The target is a polymerase nucleotidyl transferase domain-containing protein, or one domain of it: MKTPNPDLVEEIVRRVTSAVHPLRVILFGSAARGEMSPESDIDLLIVMPDGTRRREASRRAYRALSGLGISKDVIVVTESDVKEFGENPSLVIKPALEEGREVYHAAR

The starting design is a 65-residue minibinder: SLKKILKLIPYHIAQFLKNVSELLKNSGGMSEEDIQRYFDYLFNMAISDLIEDIEDEIAAEEAQQ

Folding the sequences together gives this model.
């Protein structure tokens, strides 16, 4: 499978948005590039409001995705993290923003 | 417990070192200034995350009294 099943993506979004109420959810990595293999992780960048307890949000997101039978890597950042480091080379934020696919954006 | 809290330290150090390793692997073309900025970001994030986990463990123990 080169990209994840759209029904799976929709379920991921539903579970994550219910658990942590994010501002944005971005699918990145091999899934976003259409290069998935059976061994690939689903990489998610979850953008939360400033002041979020990132460790608790991460635990809630992992718990919400439990039982889907997927390997996943969940990274929680804040709006300030995106603003401060989104233009700079980083191991996660910049490539996720440049190459990722935004699968959820909260209404403003 | 103190035992759980002491396990948090090596866990967060390992995550930090993994992130630094990835930064260095991908640092070709970056200025020394940018490398330093991202190192500082990774370091501060690791400390913040460790403190949050320690605070959560302390709060959980207090709730069990």
């Amino acid at each position: 499978m080169k990209t994840p099943n759209p029904d799976l993506v929709e379920e991921i979004v539903r579970r994550v948005t219910s658990a942590v109420h994010p501002l944005r959810v971005i699918l990145f990595g091999s899934a976003a590039r259409g290069e998935m293999s059976p061994e690939s992780d689903i990489d998610l960048l979850i953008v939360m409001p400033d002041g979020t307890r990132r460790r608790e949000a991460s635990r809630r997101a992992y718990r919400a995705l439990s039982g889907l039978g997927i390997s996943k890597d969940v990274i929680v950042v804040t709006e300030s993290d995106v603003k401060e480091f989104g233009e700079n080379p980083s191991l996660v934020i910049k490539p996720a923003l440049e190459e990722g696919r935004e699968v959820y954006h909260a209404a403003r | 417990s103190l035992k759980k809290i002491l396990k948090l330290i090596p866990y967060h150090i390992a995550q930090f070192l993994k992130n630094v390793s990835e930064l260095l692997k991908n640092s070709g073309g970056m200025s020394e200034e940018d490398i330093q900025r991202y190192f500082d970001y990774l370091f501060n994030m690791a400390i913040s995350d460790l403190i949050e986990d320690i605070e959560d463990e302390i709060a959980a123990e207090e709730a069990q009294q």

The site has a basic patch, made of target Arg53 in a loop and Arg54, Arg55 and Arg59 in a helix. It also has a more hydrophobic patch, made of helical Phe85 and loop residues Pro89, Ser90 and Leu91, with Asp81 and Glu84 nearby. The binder reaches both mainly through its second helix.

All structures and effects described here come from computation, not from experiment. Each trial makes substitutions in the template, meaning the best binder so far, and is compared with it.

Q: What happens when the starting design takes M30W and D56T?

A: The pair is disfavored by the calculation. In the template, loop residue Met30 rests against target Pro89, and Asp56 in the second helix forms salt bridges with target Arg53 and Arg59. Tryptophan adds bulk and threonine removes a charge, but the variant has no reliable pose to show which matters. The template stays.

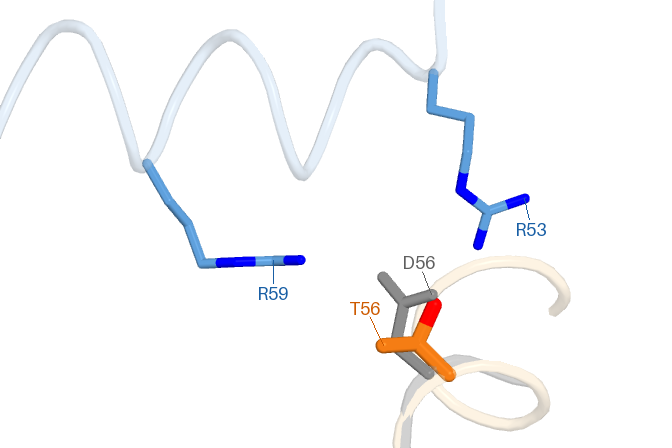
D56T near target Arg53 and Arg59, overlaid on the template's pose, with the old side chain gray, the new one orange and target residues blue. Here and below, any dashes link polar atoms that lie close in one sampled model; the text goes by what most predictions agree on, which may be fewer bonds.

Q: How does D56T fare alongside E22D?

A: This variant is predicted to bind far better and becomes the template. Both positions actually lose contact. Asp22, in the first helix, only grazes the target Leu91 that Glu22 lay against, and Thr56 gives up the salt bridges. Elsewhere, binder Asp34 now meets target Pro89, and binder Arg37 meets Glu84 and Phe85. The binder may settle better onto the hydrophobic patch, though neither substitution can be credited alone.

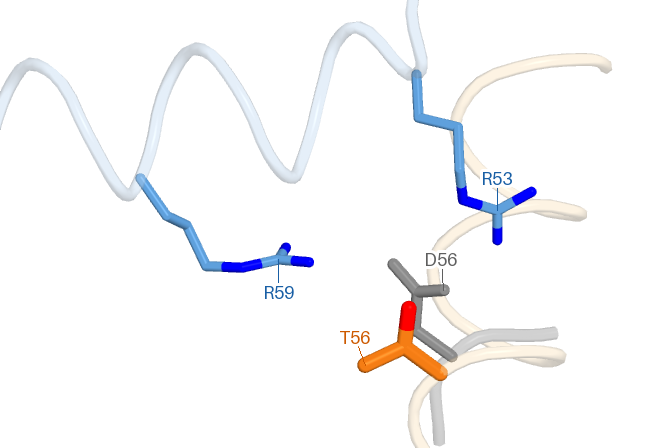
D56T with target Arg53 and Arg59.

Q: What do Q15E and M30W do?

A: They outperform the template in silico and are carried forward. Position 15, in the first helix, makes no lasting target contact as either residue. Met30 touches only target Pro89, whereas Trp30 covers Pro89, Ser90 and Leu91. The broad indole plausibly suits this loop, although Glu15 may also contribute. Both substitutions from the first trial are now present, so their effect appears to depend on context.

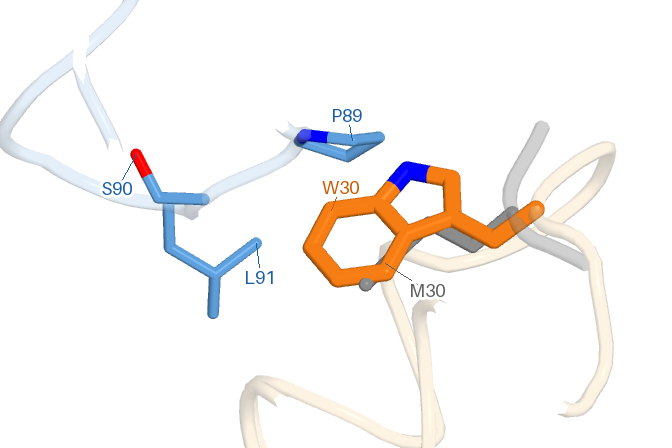
M30W with target Pro89, Ser90 and Leu91.

Q: The next trial combines W30N and E55Y. What is the result?

A: It is computed to be highly unfavorable, and no dependable pose emerges. A small, polar asparagine probably cannot cover the target loop as Trp30 does. Tyrosine, in the second helix, cannot form the salt bridge that binder Glu55 makes with target Arg53. Either loss could be responsible.

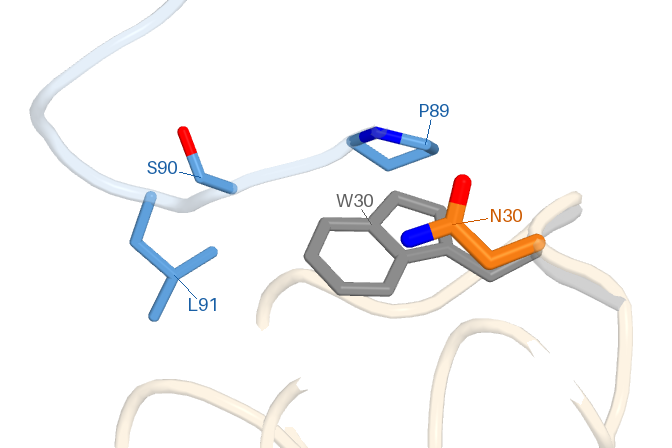
W30N near target Pro89, Ser90 and Leu91, overlaid on the template's pose.

Q: What about P10K and Y11F in the first helix?

A: The calculation strongly disfavors them and cannot place the binder with confidence. In the template, Pro10 has no persistent target contact and Tyr11 only brushes target Arg55, so the contacts do not explain the result.

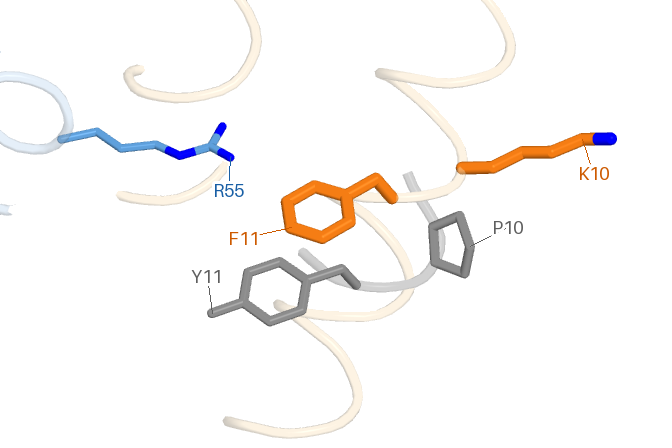
Y11F and P10K with target Arg55.

Q: How do D34E and Y38D, in the second helix, affect the design?

A: Predicted binding is far worse, with the pose left uncertain. Binder Asp34 sits against target Pro89, and Tyr38 lies across Phe85, Ser90 and Leu91. Glutamate merely lengthens one acid, while aspartate replaces an aromatic ring with a charge beside hydrophobic groups. That makes Y38D the likelier cause.

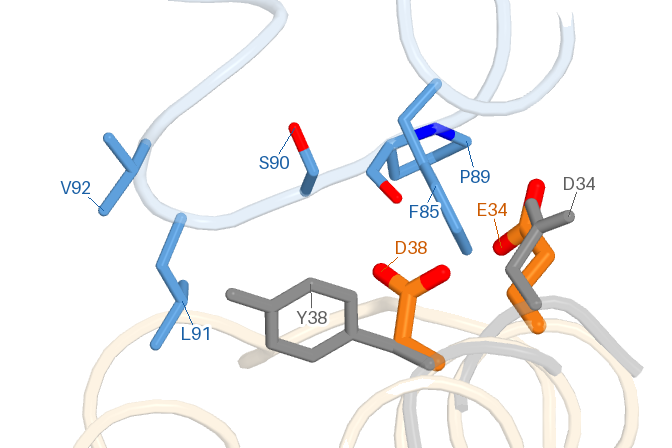
Y38D and D34E near target Phe85, Pro89, Ser90, Leu91 and Val92, overlaid on the template's pose.

Q: What follows from R37Y with T56M?

A: The variant badly underperforms in silico and has no trustworthy pose. Binder Arg37 lies along target Glu84, Phe85 and Asn88, where a flexible, positive side chain may suit the nearby acid better than a rigid ring. Thr56 hardly reaches target Arg53 and Arg59, but an effect of the longer methionine cannot be excluded.

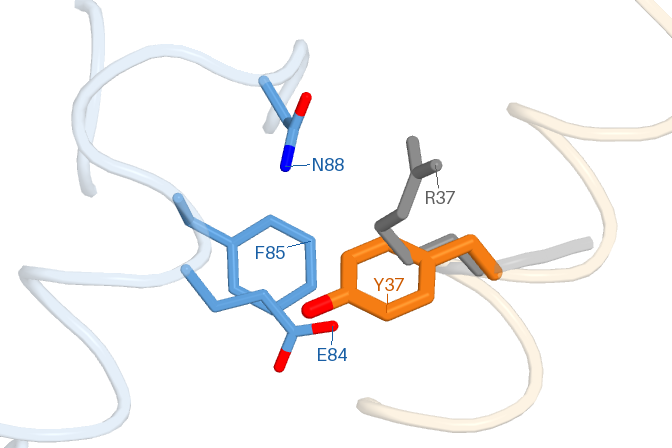
R37Y near target Glu84, Phe85 and Asn88, overlaid on the template's pose.

Q: Suppose the substitutions are Y38I and E52Q?

A: They are strongly disfavored by the calculation, which yields no reliable pose. Isoleucine is hydrophobic but lacks the reach and flat face that Tyr38 offers target Phe85 and Leu91. Binder Glu52, in the second helix, forms a salt bridge with target Arg53 and hydrogen bonds to the backbone of Arg54, Arg55 and Glu56. Glutamine keeps the shape but loses the charge, which could weaken both kinds of interaction.

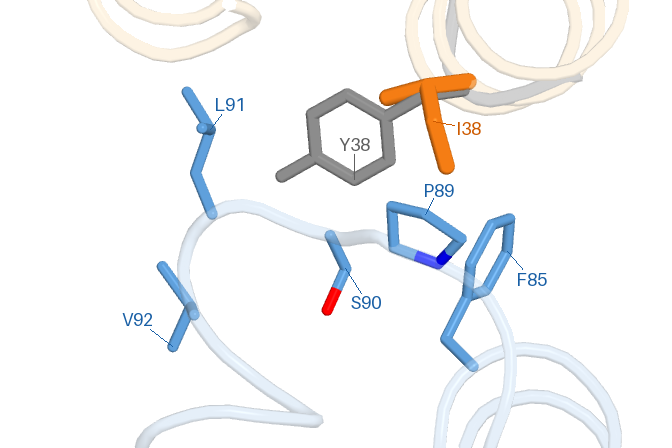
Y38I near target Phe85, Pro89, Ser90, Leu91 and Val92, overlaid on the template's pose.

Q: What is the effect of H12Y with Y41G?

A: The design is predicted to bind far worse. In the first helix, Tyr12 hydrogen bonds to target Arg55, which His12 simply rests against. In the second, Tyr41 hydrogen bonds to target Asp81 and presses on Asp81 and Phe85, whereas glycine scarcely touches Glu84 and Phe85.

Binder Arg37 also loses target Glu84 and Phe85. New contacts from binder Asn26 to Leu91, Met45 to Phe85 and Glu52 to Arg53 (a backbone hydrogen bond) do not compensate. Losing the ring at position 41, and placing glycine in a helix, probably outweighs these gains.

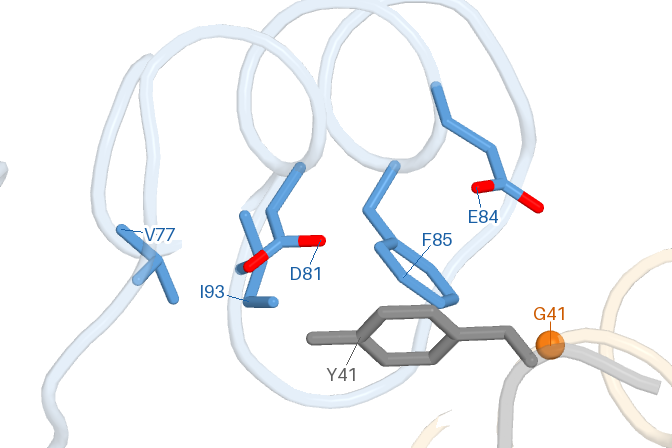
Y41G with target Val77, Asp81, Glu84, Phe85 and Ile93.

Q: How does the template respond to Y11K and E52V?

A: The change is computed to be very unfavorable, leaving the pose unresolved. Valine can make neither the salt bridge nor the side-chain hydrogen bonds of binder Glu52. Lysine also puts a positive charge near target Arg55, which Tyr11 only skims, so repulsion may add to the cost.

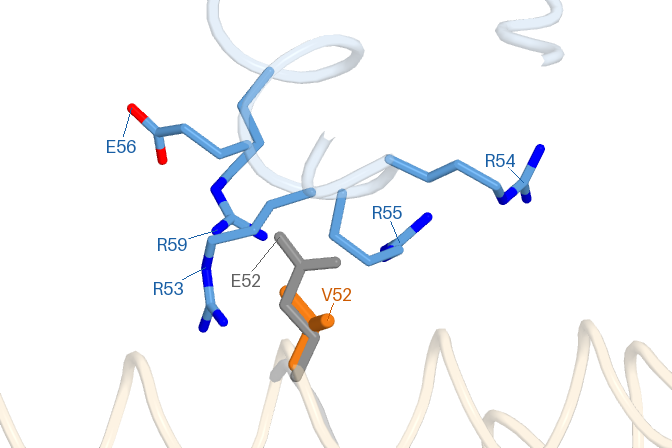
E52V near target Arg53, Arg54, Arg55, Glu56 and Arg59, overlaid on the template's pose.

Q: What do R37M and D53K bring?

A: They underperform by a wide margin in silico, with no credible pose. Binder Asp53, in the second helix, forms salt bridges with target Arg55 and Arg59, so lysine would be expected to turn attraction into repulsion. Methionine keeps much of the length of Arg37 but drops its charge beside target Glu84.

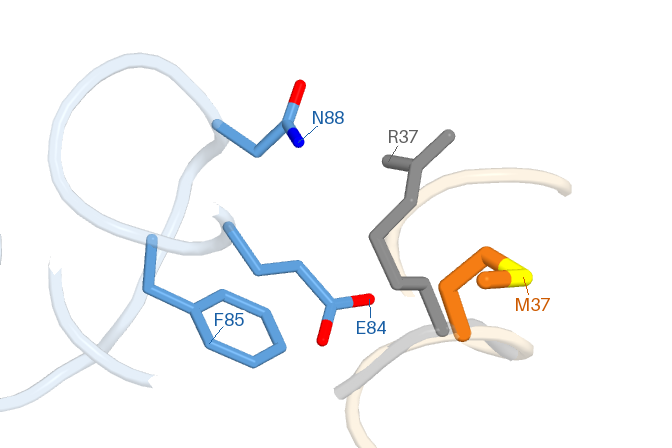
R37M near target Glu84, Phe85 and Asn88, overlaid on the template's pose.

Q: And W30M together with Y41R?

A: The calculation heavily disfavors the pair, and the pose is uncertain. Returning to Met30 probably narrows coverage of the target loop at Pro89, Ser90 and Leu91. Arginine could in principle pair with target Asp81, but it lacks the ring that Tyr41 sets against Phe85.

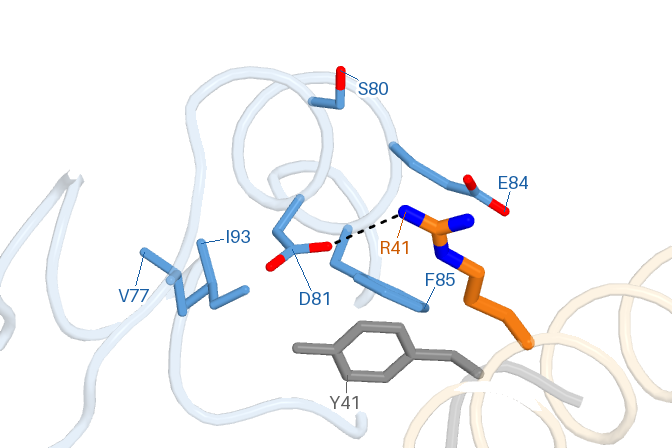
Y41R with target Val77, Ser80, Asp81, Glu84, Phe85 and Ile93.

Q: What comes of M45H and D53V?

A: Binding is predicted to be much worse, and no firm pose is found. Met45, in the second helix, leans on target Arg54, a fit that the stiffer, more polar histidine may not reproduce. Valine removes the charge that binder Asp53 presents to target Arg55 and Arg59, so this position may need an acid.

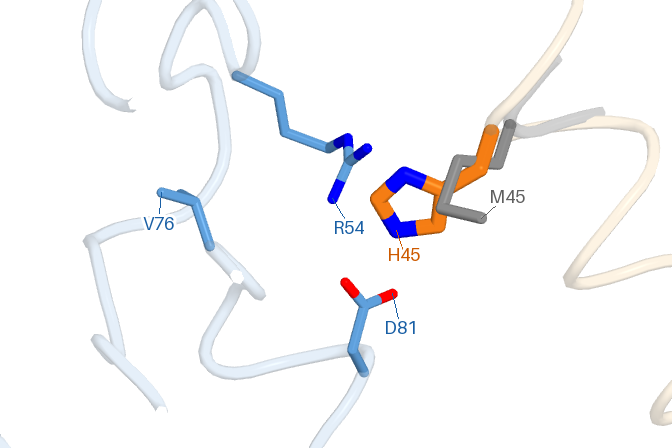
M45H near target Arg54, Val76 and Asp81, overlaid on the template's pose.

Q: Where do W30F and D49E lead?

A: They are computed to be highly unfavorable and give no dependable pose, although both are conservative. Phenylalanine offers the target loop less surface than Trp30. Binder Asp49, in the second helix, forms a salt bridge with target Arg54 and touches Arg55, and glutamate may carry the charge too far. Size could matter at either position.

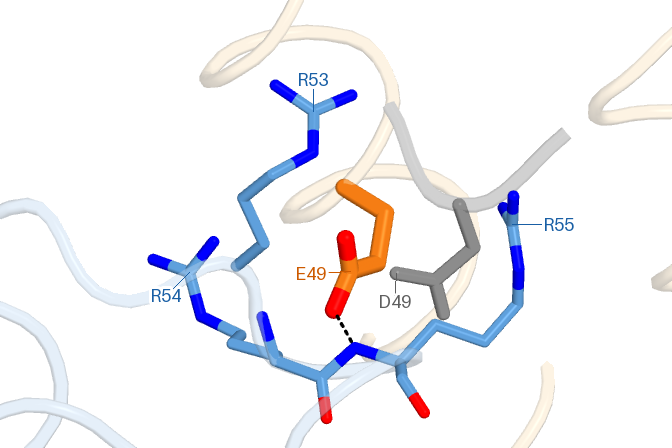
D49E with target Arg53, Arg54 and Arg55.

Q: What if E52Q is paired with T56D?

A: The variant greatly underperforms in silico and cannot be placed reliably. In the starting design, Asp56 forms salt bridges with target Arg53 and Arg59, which Thr56 hardly reaches. Restoring it does not make up for neutralizing Glu52. Every trial that replaces Glu52 fares poorly, suggesting that its carboxylate matters, though it is never changed alone.

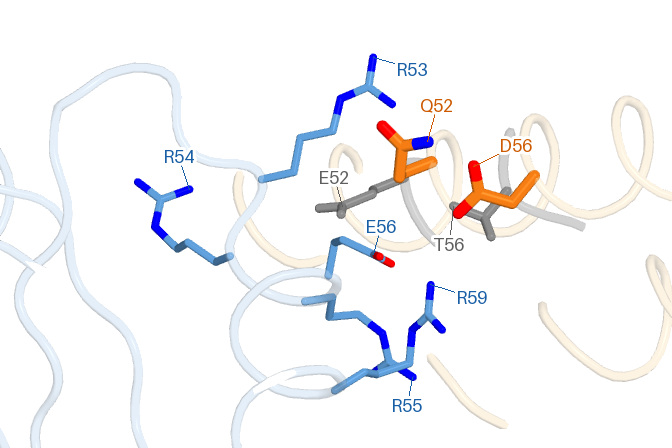
E52Q and T56D with target Arg53, Arg54, Arg55, Glu56 and Arg59.

Q: How do N26D and R37L compare with the template?

A: They are predicted to bind far worse, without a settled pose. Asn26, in the first helix, only grazes target Leu91, where a charge has little to gain. Leucine, like tyrosine and methionine before it, lacks the charge and polar tip that Arg37 brings near target Glu84 and Asn88. A second substitution clouds each of these comparisons.

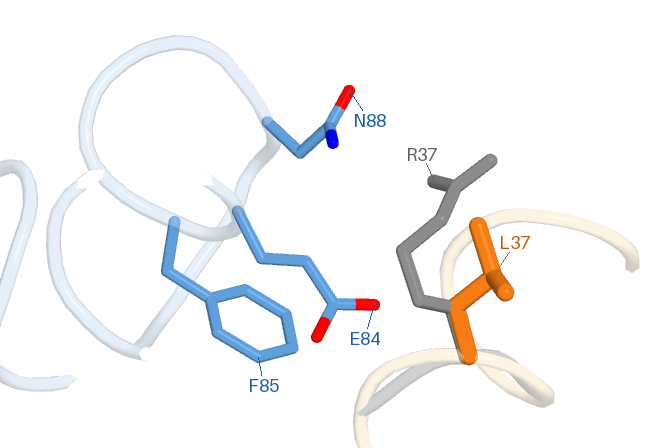
R37L near target Glu84, Phe85 and Asn88, overlaid on the template's pose.

The best design overall carries Q15E, E22D, M30W and D56T. It has a confidently modelled interface and is predicted to bind far better than the starting design: SLKKILKLIPYHIAEFLKNVSDLLKNSGGWSEEDIQRYFDYLFNMAISDLIEDIETEIAAEEAQQ

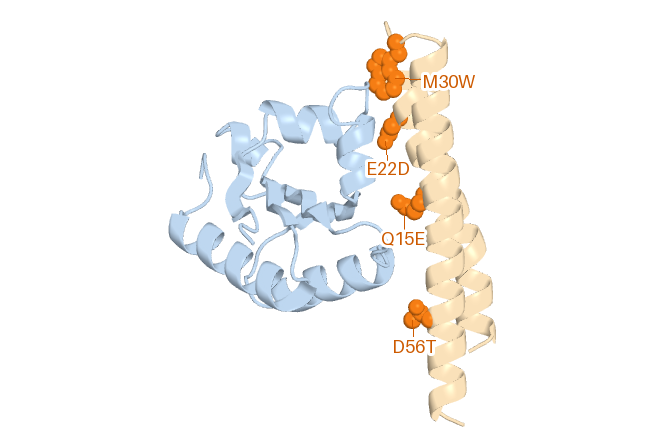
The whole final complex, with the target pale blue, the binder pale orange and side chains that differ from the start as orange spheres.

Against the target's basic patch, the predictions favor acids at binder positions 49, 52, 53 and 55, with Glu52 also holding the target backbone. Met45 and His12 rest against the arginines, and position 56 needs no acid. Against the hydrophobic patch, they favor broad aromatics: Trp30 on the loop at Pro89, Tyr38 across Phe85 and Leu91, and Tyr41 on Phe85 with a hydrogen bond to Asp81. Binder Asp34 and Arg37 complete this side.

The predictions argue against neutralizing or reversing the acids at 52, 53 and 55, shrinking or charging the aromatics, and replacing Arg37 with a hydrophobic residue. Because all substitutions come in pairs, these preferences for individual positions remain inferences.